Mutating a nanobody against a DUF4160 domain-containing protein

The target is a DUF4160 domain-containing protein from Flavobacteriia, with this sequence: MPKIAIYKFLTFFIFAYDALNEPPHLHIVKEKGNRQRSAKIWLETFKVAEKGTLNEKELNQAISLIKKNQIILIDSFNKVKNGQKITTIKLK

The starting binder is a nanobody, numbered sequentially along its chain: QVQLQESGGGLVQPGGSLRLSCTASESSFKVYQMGWYRQISGKERELVARIYVADGDTDYSDSVKGRFTITRDNTKNTVYLQMNSLKRGDTAVYYCNAAGRYRGPVLSIWGQGTQVTVSS

Computed backbone of the complex, before any changes:
Amino acid sequence: MPKIAIYKFLTFFIFAYDALNEPPHLHIVKEKGNRQRSAKIWLETFKVAEKGTLNEKELNQAISLIKKNQIILIDSFNKVKNGQKITTIKLK
Amino acid sequence: QVQLQESGGGLVQPGGSLRLSCTASESSFKVYQMGWYRQISGKERELVARIYVADGDTDYSDSVKGRFTITRDNTKNTVYLQMNSLKRGDTAVYYCNAAGRYRGPVLSIWGQGTQVTVSS
Repeated sequence: MPKIAIYKFLTFFIFAYDALNEPPHLHIVKEKGNRQRSAKIWLETFKVAEKGTLNEKELNQAISLIKKNQIILIDSFNKVKNGQKITTIKLK
Repeated sequence: QVQLQESGGGLVQPGGSLRLSCTASESSFKVYQMGWYRQISGKERELVARIYVADGDTDYSDSVKGRFTITRDNTKNTVYLQMNSLKRGDTAVYYCNAAGRYRGPVLSIWGQGTQVTVSS
């Protein structure tokens, strides 16, 4: 369950098995949150598939971070999809 | 492969306007975002303006908000940067950037740069 990126209290990750069959996306939880109840956002369209436990302000923050870092996040997703190692990105 | 064609730079007096254009080649290049960066002499390349293709949202650096406008031609892989109320501090080489998917991998492609000079 690779951790793709972090920003303050947000953790962005994927379920590696699911990455094989889906378009680029990230799951998002707050620090120490339950990853089974994560938000899910599509990286190509910025649409929210699942809100998880994030409120609207937190979802908008996550979307803003995704937009600003779209290319490197999609690249990291694809690397994990292809079985490659990644380093967790500290977003700004 | 994918190339960017830039145009529109030049010399202008303070307070003047310029319009930059940038077109990405290859119709199969699925663009995620396009934008303009600039390199002021002695400084690192910095974002000026960016447009996200999926929803049309835009980003501007604080130094150009209200003066510069980025737009995209929906029928082409072309973006324009309208630069109004130019200041001497806007003097830089302006680089177009386009990033997207081409034949599978994600590419980030840069133009050769266009000089913009705001004369004293």

Every structure and binding outcome here comes from computation rather than experiment.

Round 1 mutates the binder with Q33N in CDR1 and R101A in CDR3. The variant is predicted to bind the target far worse than the starting design. Originally, Q33 hydrogen-bonds to target Q70 and rests against target I71, while R101 forms a salt bridge with target E44. Asparagine shortens the amide's reach, and alanine removes the charge. The variant has no reliable docked position, so we cannot tell which change matters, and we keep the starting design.

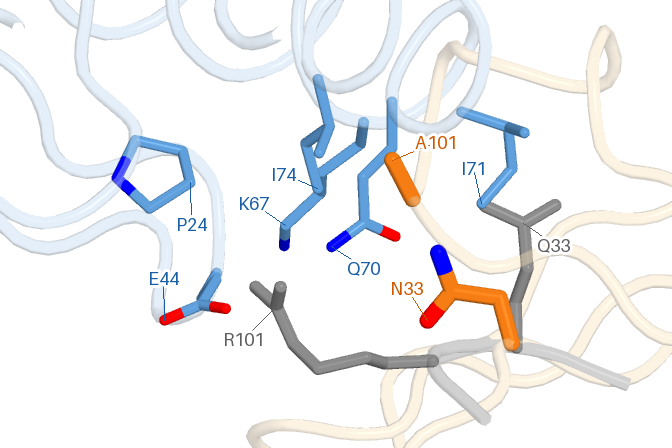
R101A and Q33N laid onto the earlier pose near target E44, Q70 and I71, with old side chains gray, new ones orange and target residues blue. These views use one predicted model apiece and draw its polar contacts as dashes; only those that persist from model to model count as bonds in the text.

Round 2 tries Y32I in CDR1 and Y52F in CDR2. With these made, the binder is expected to grip about as tightly as the best design so far. Binder Y32 hydrogen-bonds to target E44 and lies against E44, Q70, I71 and I74, all of which isoleucine only grazes. Binder F52 still packs against target F46 and K67 but loses the hydrogen bond to the K67 backbone. Neither tyrosine hydroxyl seems essential, though the pair offers no gain and is not kept.

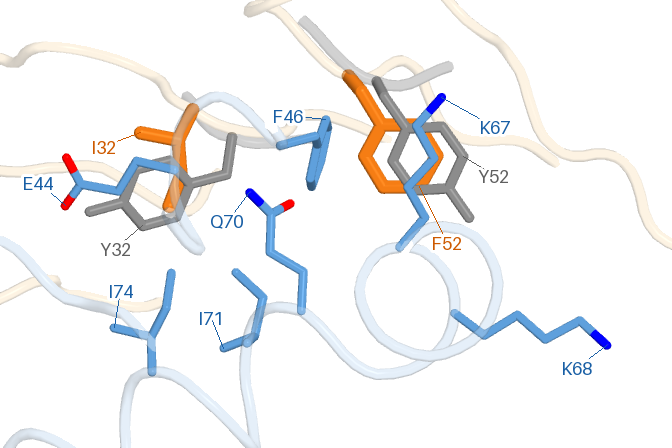
Y32I and Y52F with target E44, F46, K67, Q70, I71 and I74.

Round 3 combines Q33T, A54H and A99M. Set against the best design so far, the variant binds much more weakly in the prediction. Binder A54, in CDR2, sits against the target's loop residues T45 and F46, and binder A99, in CDR3, meets target I71. Larger side chains may crowd these spots, and threonine at binder position 33 may fall short of target Q70. With no dependable pose, both ideas remain inferences.

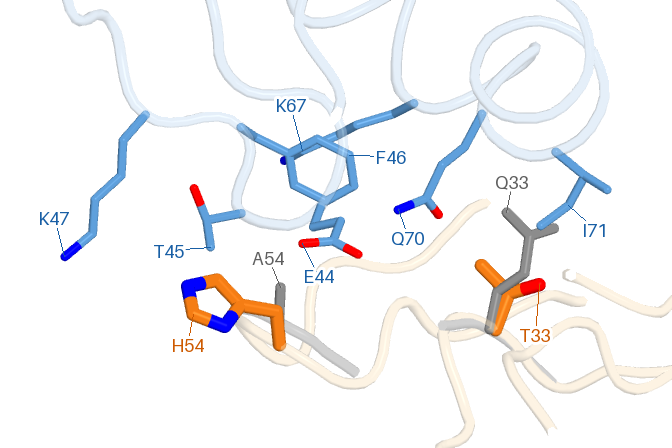
A54H and Q33T laid onto the earlier pose near target T45, F46, Q70 and I71.

Round 4 makes R101V and V106L, both in CDR3. The predicted effect on binding is favorable. Binder position 101 gives up its salt bridge with target E44, and the valine finds no lasting contact. Binder V106 touches only target I71, whereas leucine also reaches I74 and D75. Covering more of this largely hydrophobic helical patch plausibly explains the gain, although the two mutations are not tested separately. Both are carried forward in the new best design so far.

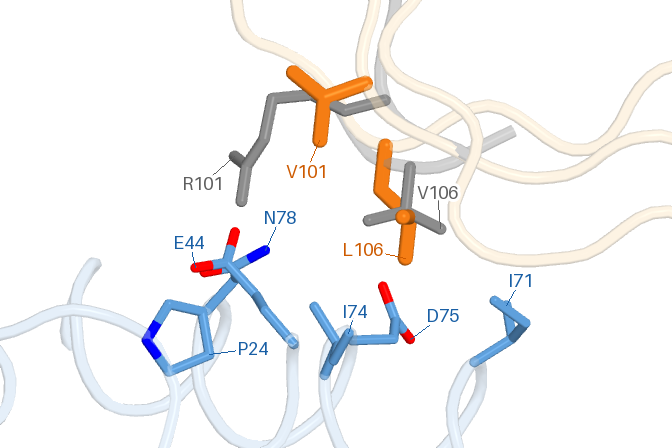
V106L and R101V with target E44, I71, I74 and D75.

Round 5 introduces Y32V, A99P and L106Y. Versus the best design so far, this variant is predicted to be much the weaker binder. Valine at binder position 32 keeps target Q70 and I74 but loses E44 and I71. Binder P99 still meets target I71, and binder Y106 keeps I71 and I74 while losing D75. The thinner packing may account for the drop, and proline may also strain the backbone of CDR3.

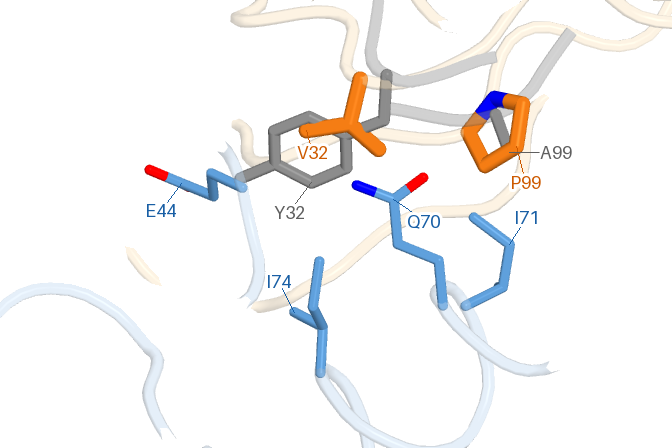
Y32V and A99P with target E44, Q70, I71 and I74.

Round 6 pairs Y32F with two CDR2 mutations, R50Y and D57N. The variant is computed to bind far worse, and its placement on the target is uncertain. Beforehand, binder R50 only brushes target K68, while binder D57 forms a salt bridge with target K67. Asparagine keeps roughly the shape of aspartate without its charge, which makes that bridge a reasonable suspect. However, binder position 32 loses its hydroxyl for target E44 at the same time.

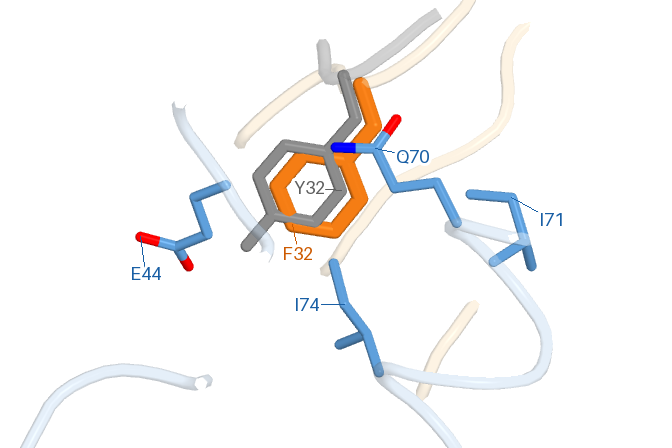
Y32F with target E44, Q70, I71 and I74.

Round 7 brings in Y52W, D55Y and A99Y. Once they are made, the binder is expected to hold the target far more loosely than the best design so far. Binder D55, in CDR2, normally packs against target F46 and supplies a second salt bridge to K67. Tyrosine cannot supply that charge, and all three mutations add bulk at existing contacts. No convincing complex emerges to separate lost charge from crowding.

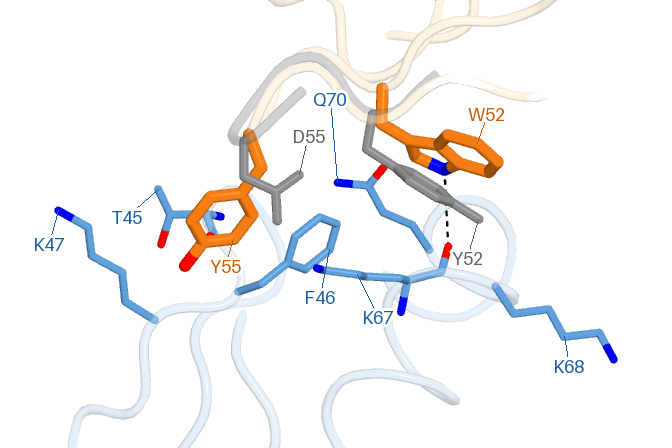
Y52W and D55Y with target T45, F46 and K67.

Round 8 tests D55N, D57P and A99V. Compared with the best design so far, modelled binding is much weaker. Both binder aspartates that pair with target K67 are gone, and a branched side chain replaces the alanine beside target I71. Leaving the positive lysine without its acidic partners is a likely cost, but the new contacts are unknown because the variant cannot be placed reliably.

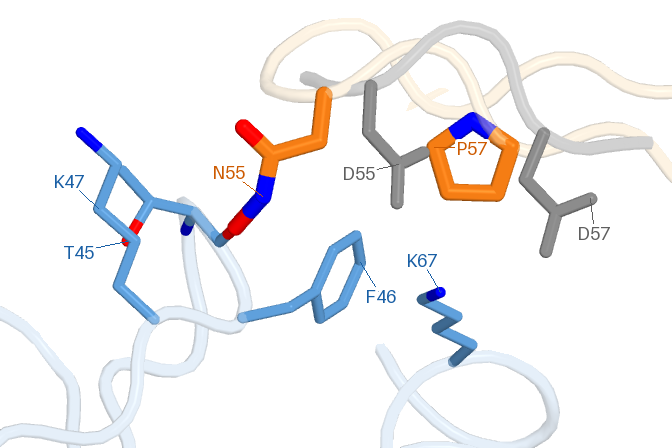
D55N and D57P with target T45, F46 and K67.

Round 9 makes Y32K, Q33R and D57E. The computed effect is strongly unfavorable, with no trustworthy pose. Binder positions 32 and 33 both contact target I71, a nonpolar residue that may be a poor neighbor for two new positive charges. Glutamate at binder position 57 preserves the negative charge for target K67 but lengthens the side chain. Keeping that charge is not enough in this combination.

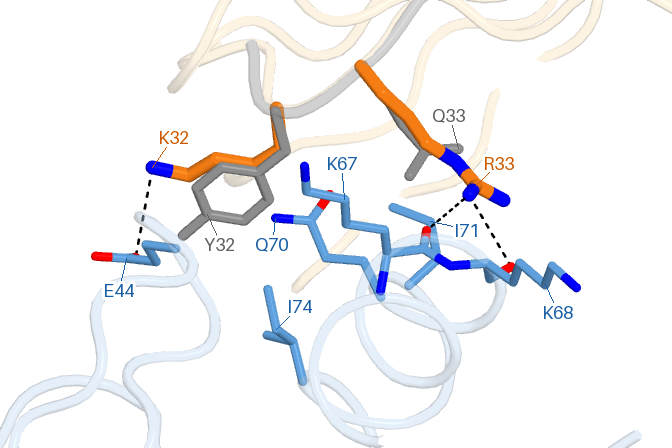
Y32K and Q33R with target E44, Q70, I71 and I74.

Round 10 tries Y32T and Q33F with D59V in CDR2. Next to the best design so far, the variant is predicted to be the weaker binder by a wide margin. Binder D59 makes only glancing contact with target K68. The CDR1 changes disturb more, removing the ring that spans target E44 to I74 and the amide that bonds to target Q70. They may well be the costlier ones, but there is no clear pose to confirm it.

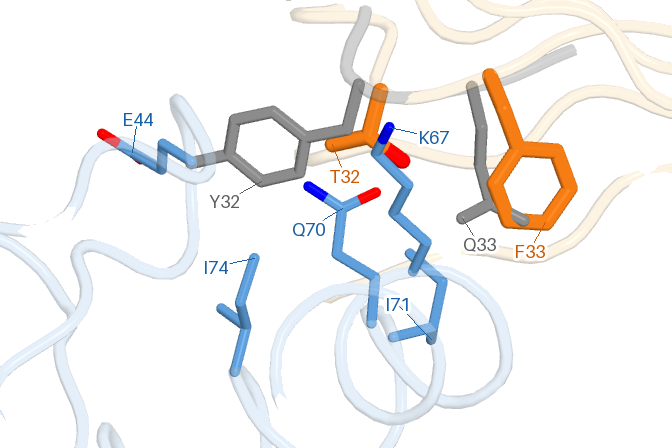
Y32T and Q33F with target E44, Q70, I71 and I74.

Round 11 combines Y32L, Y52F and D55R. The variant is predicted to bind far worse and has no settled position on the target. Round 2 tolerates similar changes at binder positions 32 and 52, which directs suspicion to D55R. Arginine puts a positive charge where aspartate pairs with target K67, so attraction could become repulsion. The comparison is imperfect, since position 32 and CDR3 also differ between the two rounds.

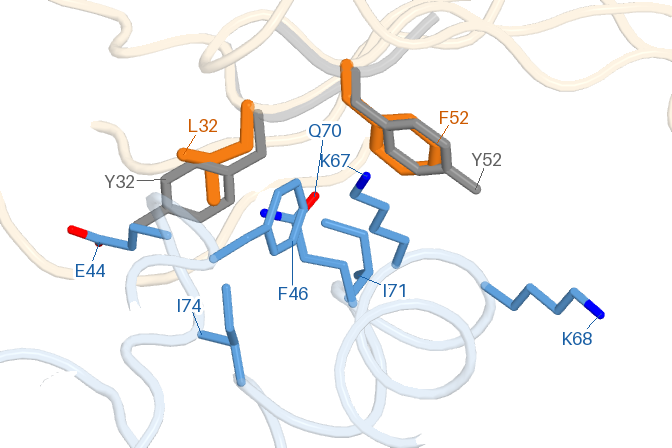
Y32L and Y52F with target E44, F46, K67, I71 and I74.

Round 12 makes Q33A along with L106P and S108D in CDR3. The binder is then expected to grip much more loosely than the best design so far. Binder A33 loses both the hydrogen bond to target Q70 and the contact with I71. Binder P106 keeps target I71 and I74 but misses D75. Binder position 108, previously without a stable contact, now brings a charge to the edge of target I71. Any of these could contribute.

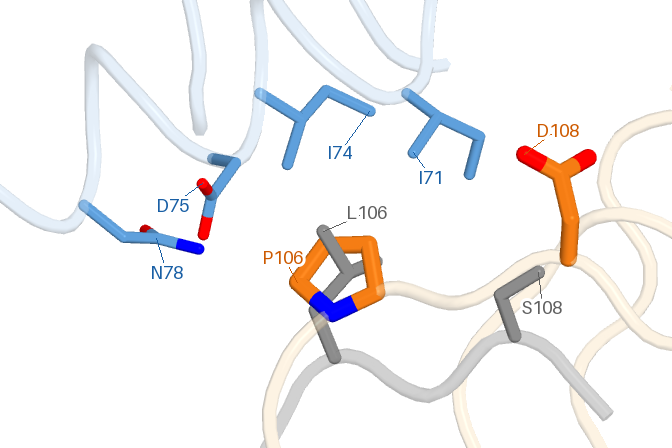
L106P and S108D with target I71, I74 and D75.

Round 13 tries D57F and L106Y. Relative to the best design so far, predicted binding is far weaker, and the docking is unreliable. Phenylalanine at binder position 57 cannot form the salt bridge with target K67. Tyrosine at binder position 106 replaces the leucine that covers target I71, I74 and D75. Both positions also change in earlier unfavorable rounds, so neither can be singled out.

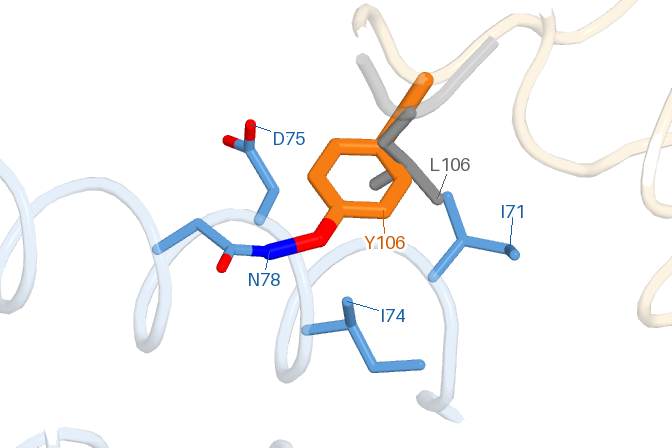
L106Y with target I71, I74 and D75.

Round 14 makes Y32F and Y52W. The predicted effect on binding is about neutral. Binder F32 packs against target E44, I71 and I74, without the hydrogen bond to E44 or the contact with Q70. Binder W52 retains the packing against target F46 and K67 and the bond to the K67 backbone. Both positions appear to accept another aromatic ring, which suggests that the losses in rounds 6 and 7 owe more to the accompanying mutations. The best design so far is unchanged.

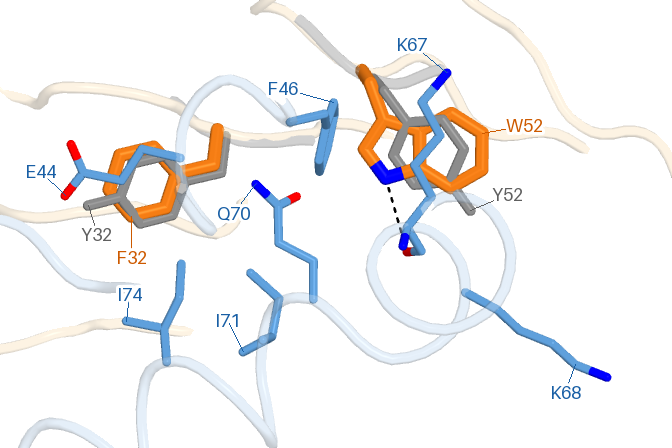
Y32F and Y52W with target E44, F46, K67, I71 and I74.

Round 15 combines Y32L, D55G and L106Y. Versus the best design so far, the variant is modelled as a much weaker binder. Binder L32 touches the same target residues as the tolerated F32. Binder G55, however, loses target F46 and the salt bridge with K67, and binder Y106 retains only target I71. We can infer that these two losses, on separate parts of the site, are the likelier causes.

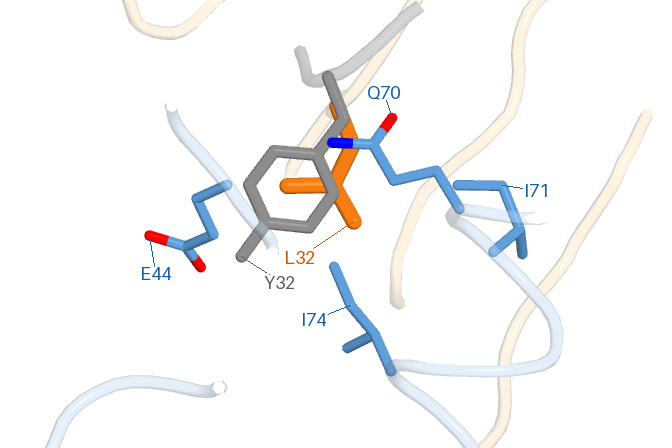
Y32L with target E44, Q70, I71 and I74.

Round 16 makes Q33N with A99G and P105V in CDR3. The variant is predicted to bind the target better, and all three mutations are kept. Binder N33 preserves the hydrogen bond to target Q70 but no longer packs against I71, which binder G99 only skims. Neither proline nor valine at binder position 105 makes a persistent contact. The contacts do not explain the gain, though glycine and the removal of proline might let CDR3 settle differently. Q33N also appears in round 1, so its effect probably depends on the mutations around it.

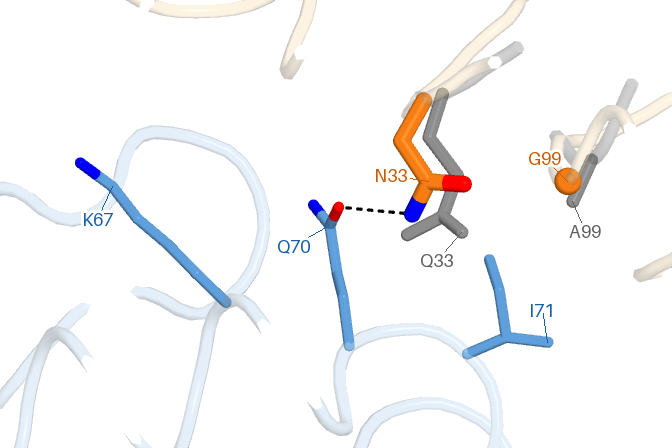
Q33N and A99G with target K67, Q70 and I71.

The best design overall carries Q33N, A99G, R101V, P105V and V106L. It is predicted to bind far better than the starting design, with a confidently modelled interface. Its sequence is: QVQLQESGGGLVQPGGSLRLSCTASESSFKVYNMGWYRQISGKERELVARIYVADGDTDYSDSVKGRFTITRDNTKNTVYLQMNSLKRGDTAVYYCNAGGVYRGVLLSIWGQGTQVTVSS

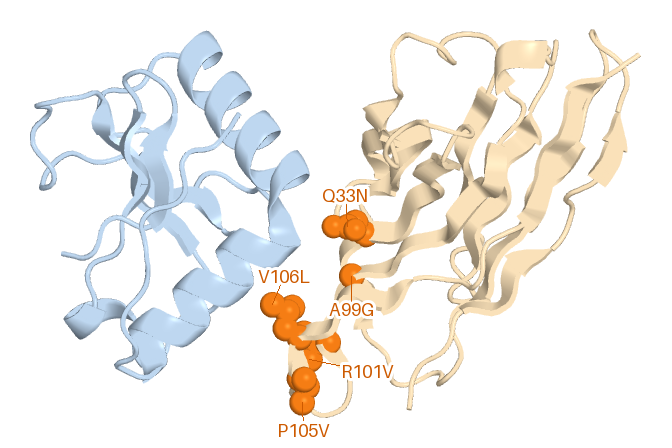
The final complex, with the target pale blue, the binder pale orange and side chains that differ from the start as orange spheres.

For this target, the predictions favor a binder that pairs acidic residues with K67 and covers the hydrophobic patch at I71 and I74. Binder D55 and D57 supply the charge, and every variant that changes either fares far worse, though always alongside other mutations. Leucine at binder position 106 covers the patch and reaches target D75, whereas variants with tyrosine or proline there do poorly.

Around these contacts, the predictions favor an amide at binder position 33 for target Q70, an aromatic ring at 52 for target F46 and K67, and small residues at 54 and 99. Binder Y32 links target E44 to the helical patch, although phenylalanine and isoleucine are each tolerated in one pairing. Binder R101 appears dispensable, and in the final design binder K30 forms a salt bridge with target E44. The changes to avoid, on this computed evidence, are removing or reversing the charge facing target K67, losing the hydrogen bond to target Q70, and adding bulk at binder position 99.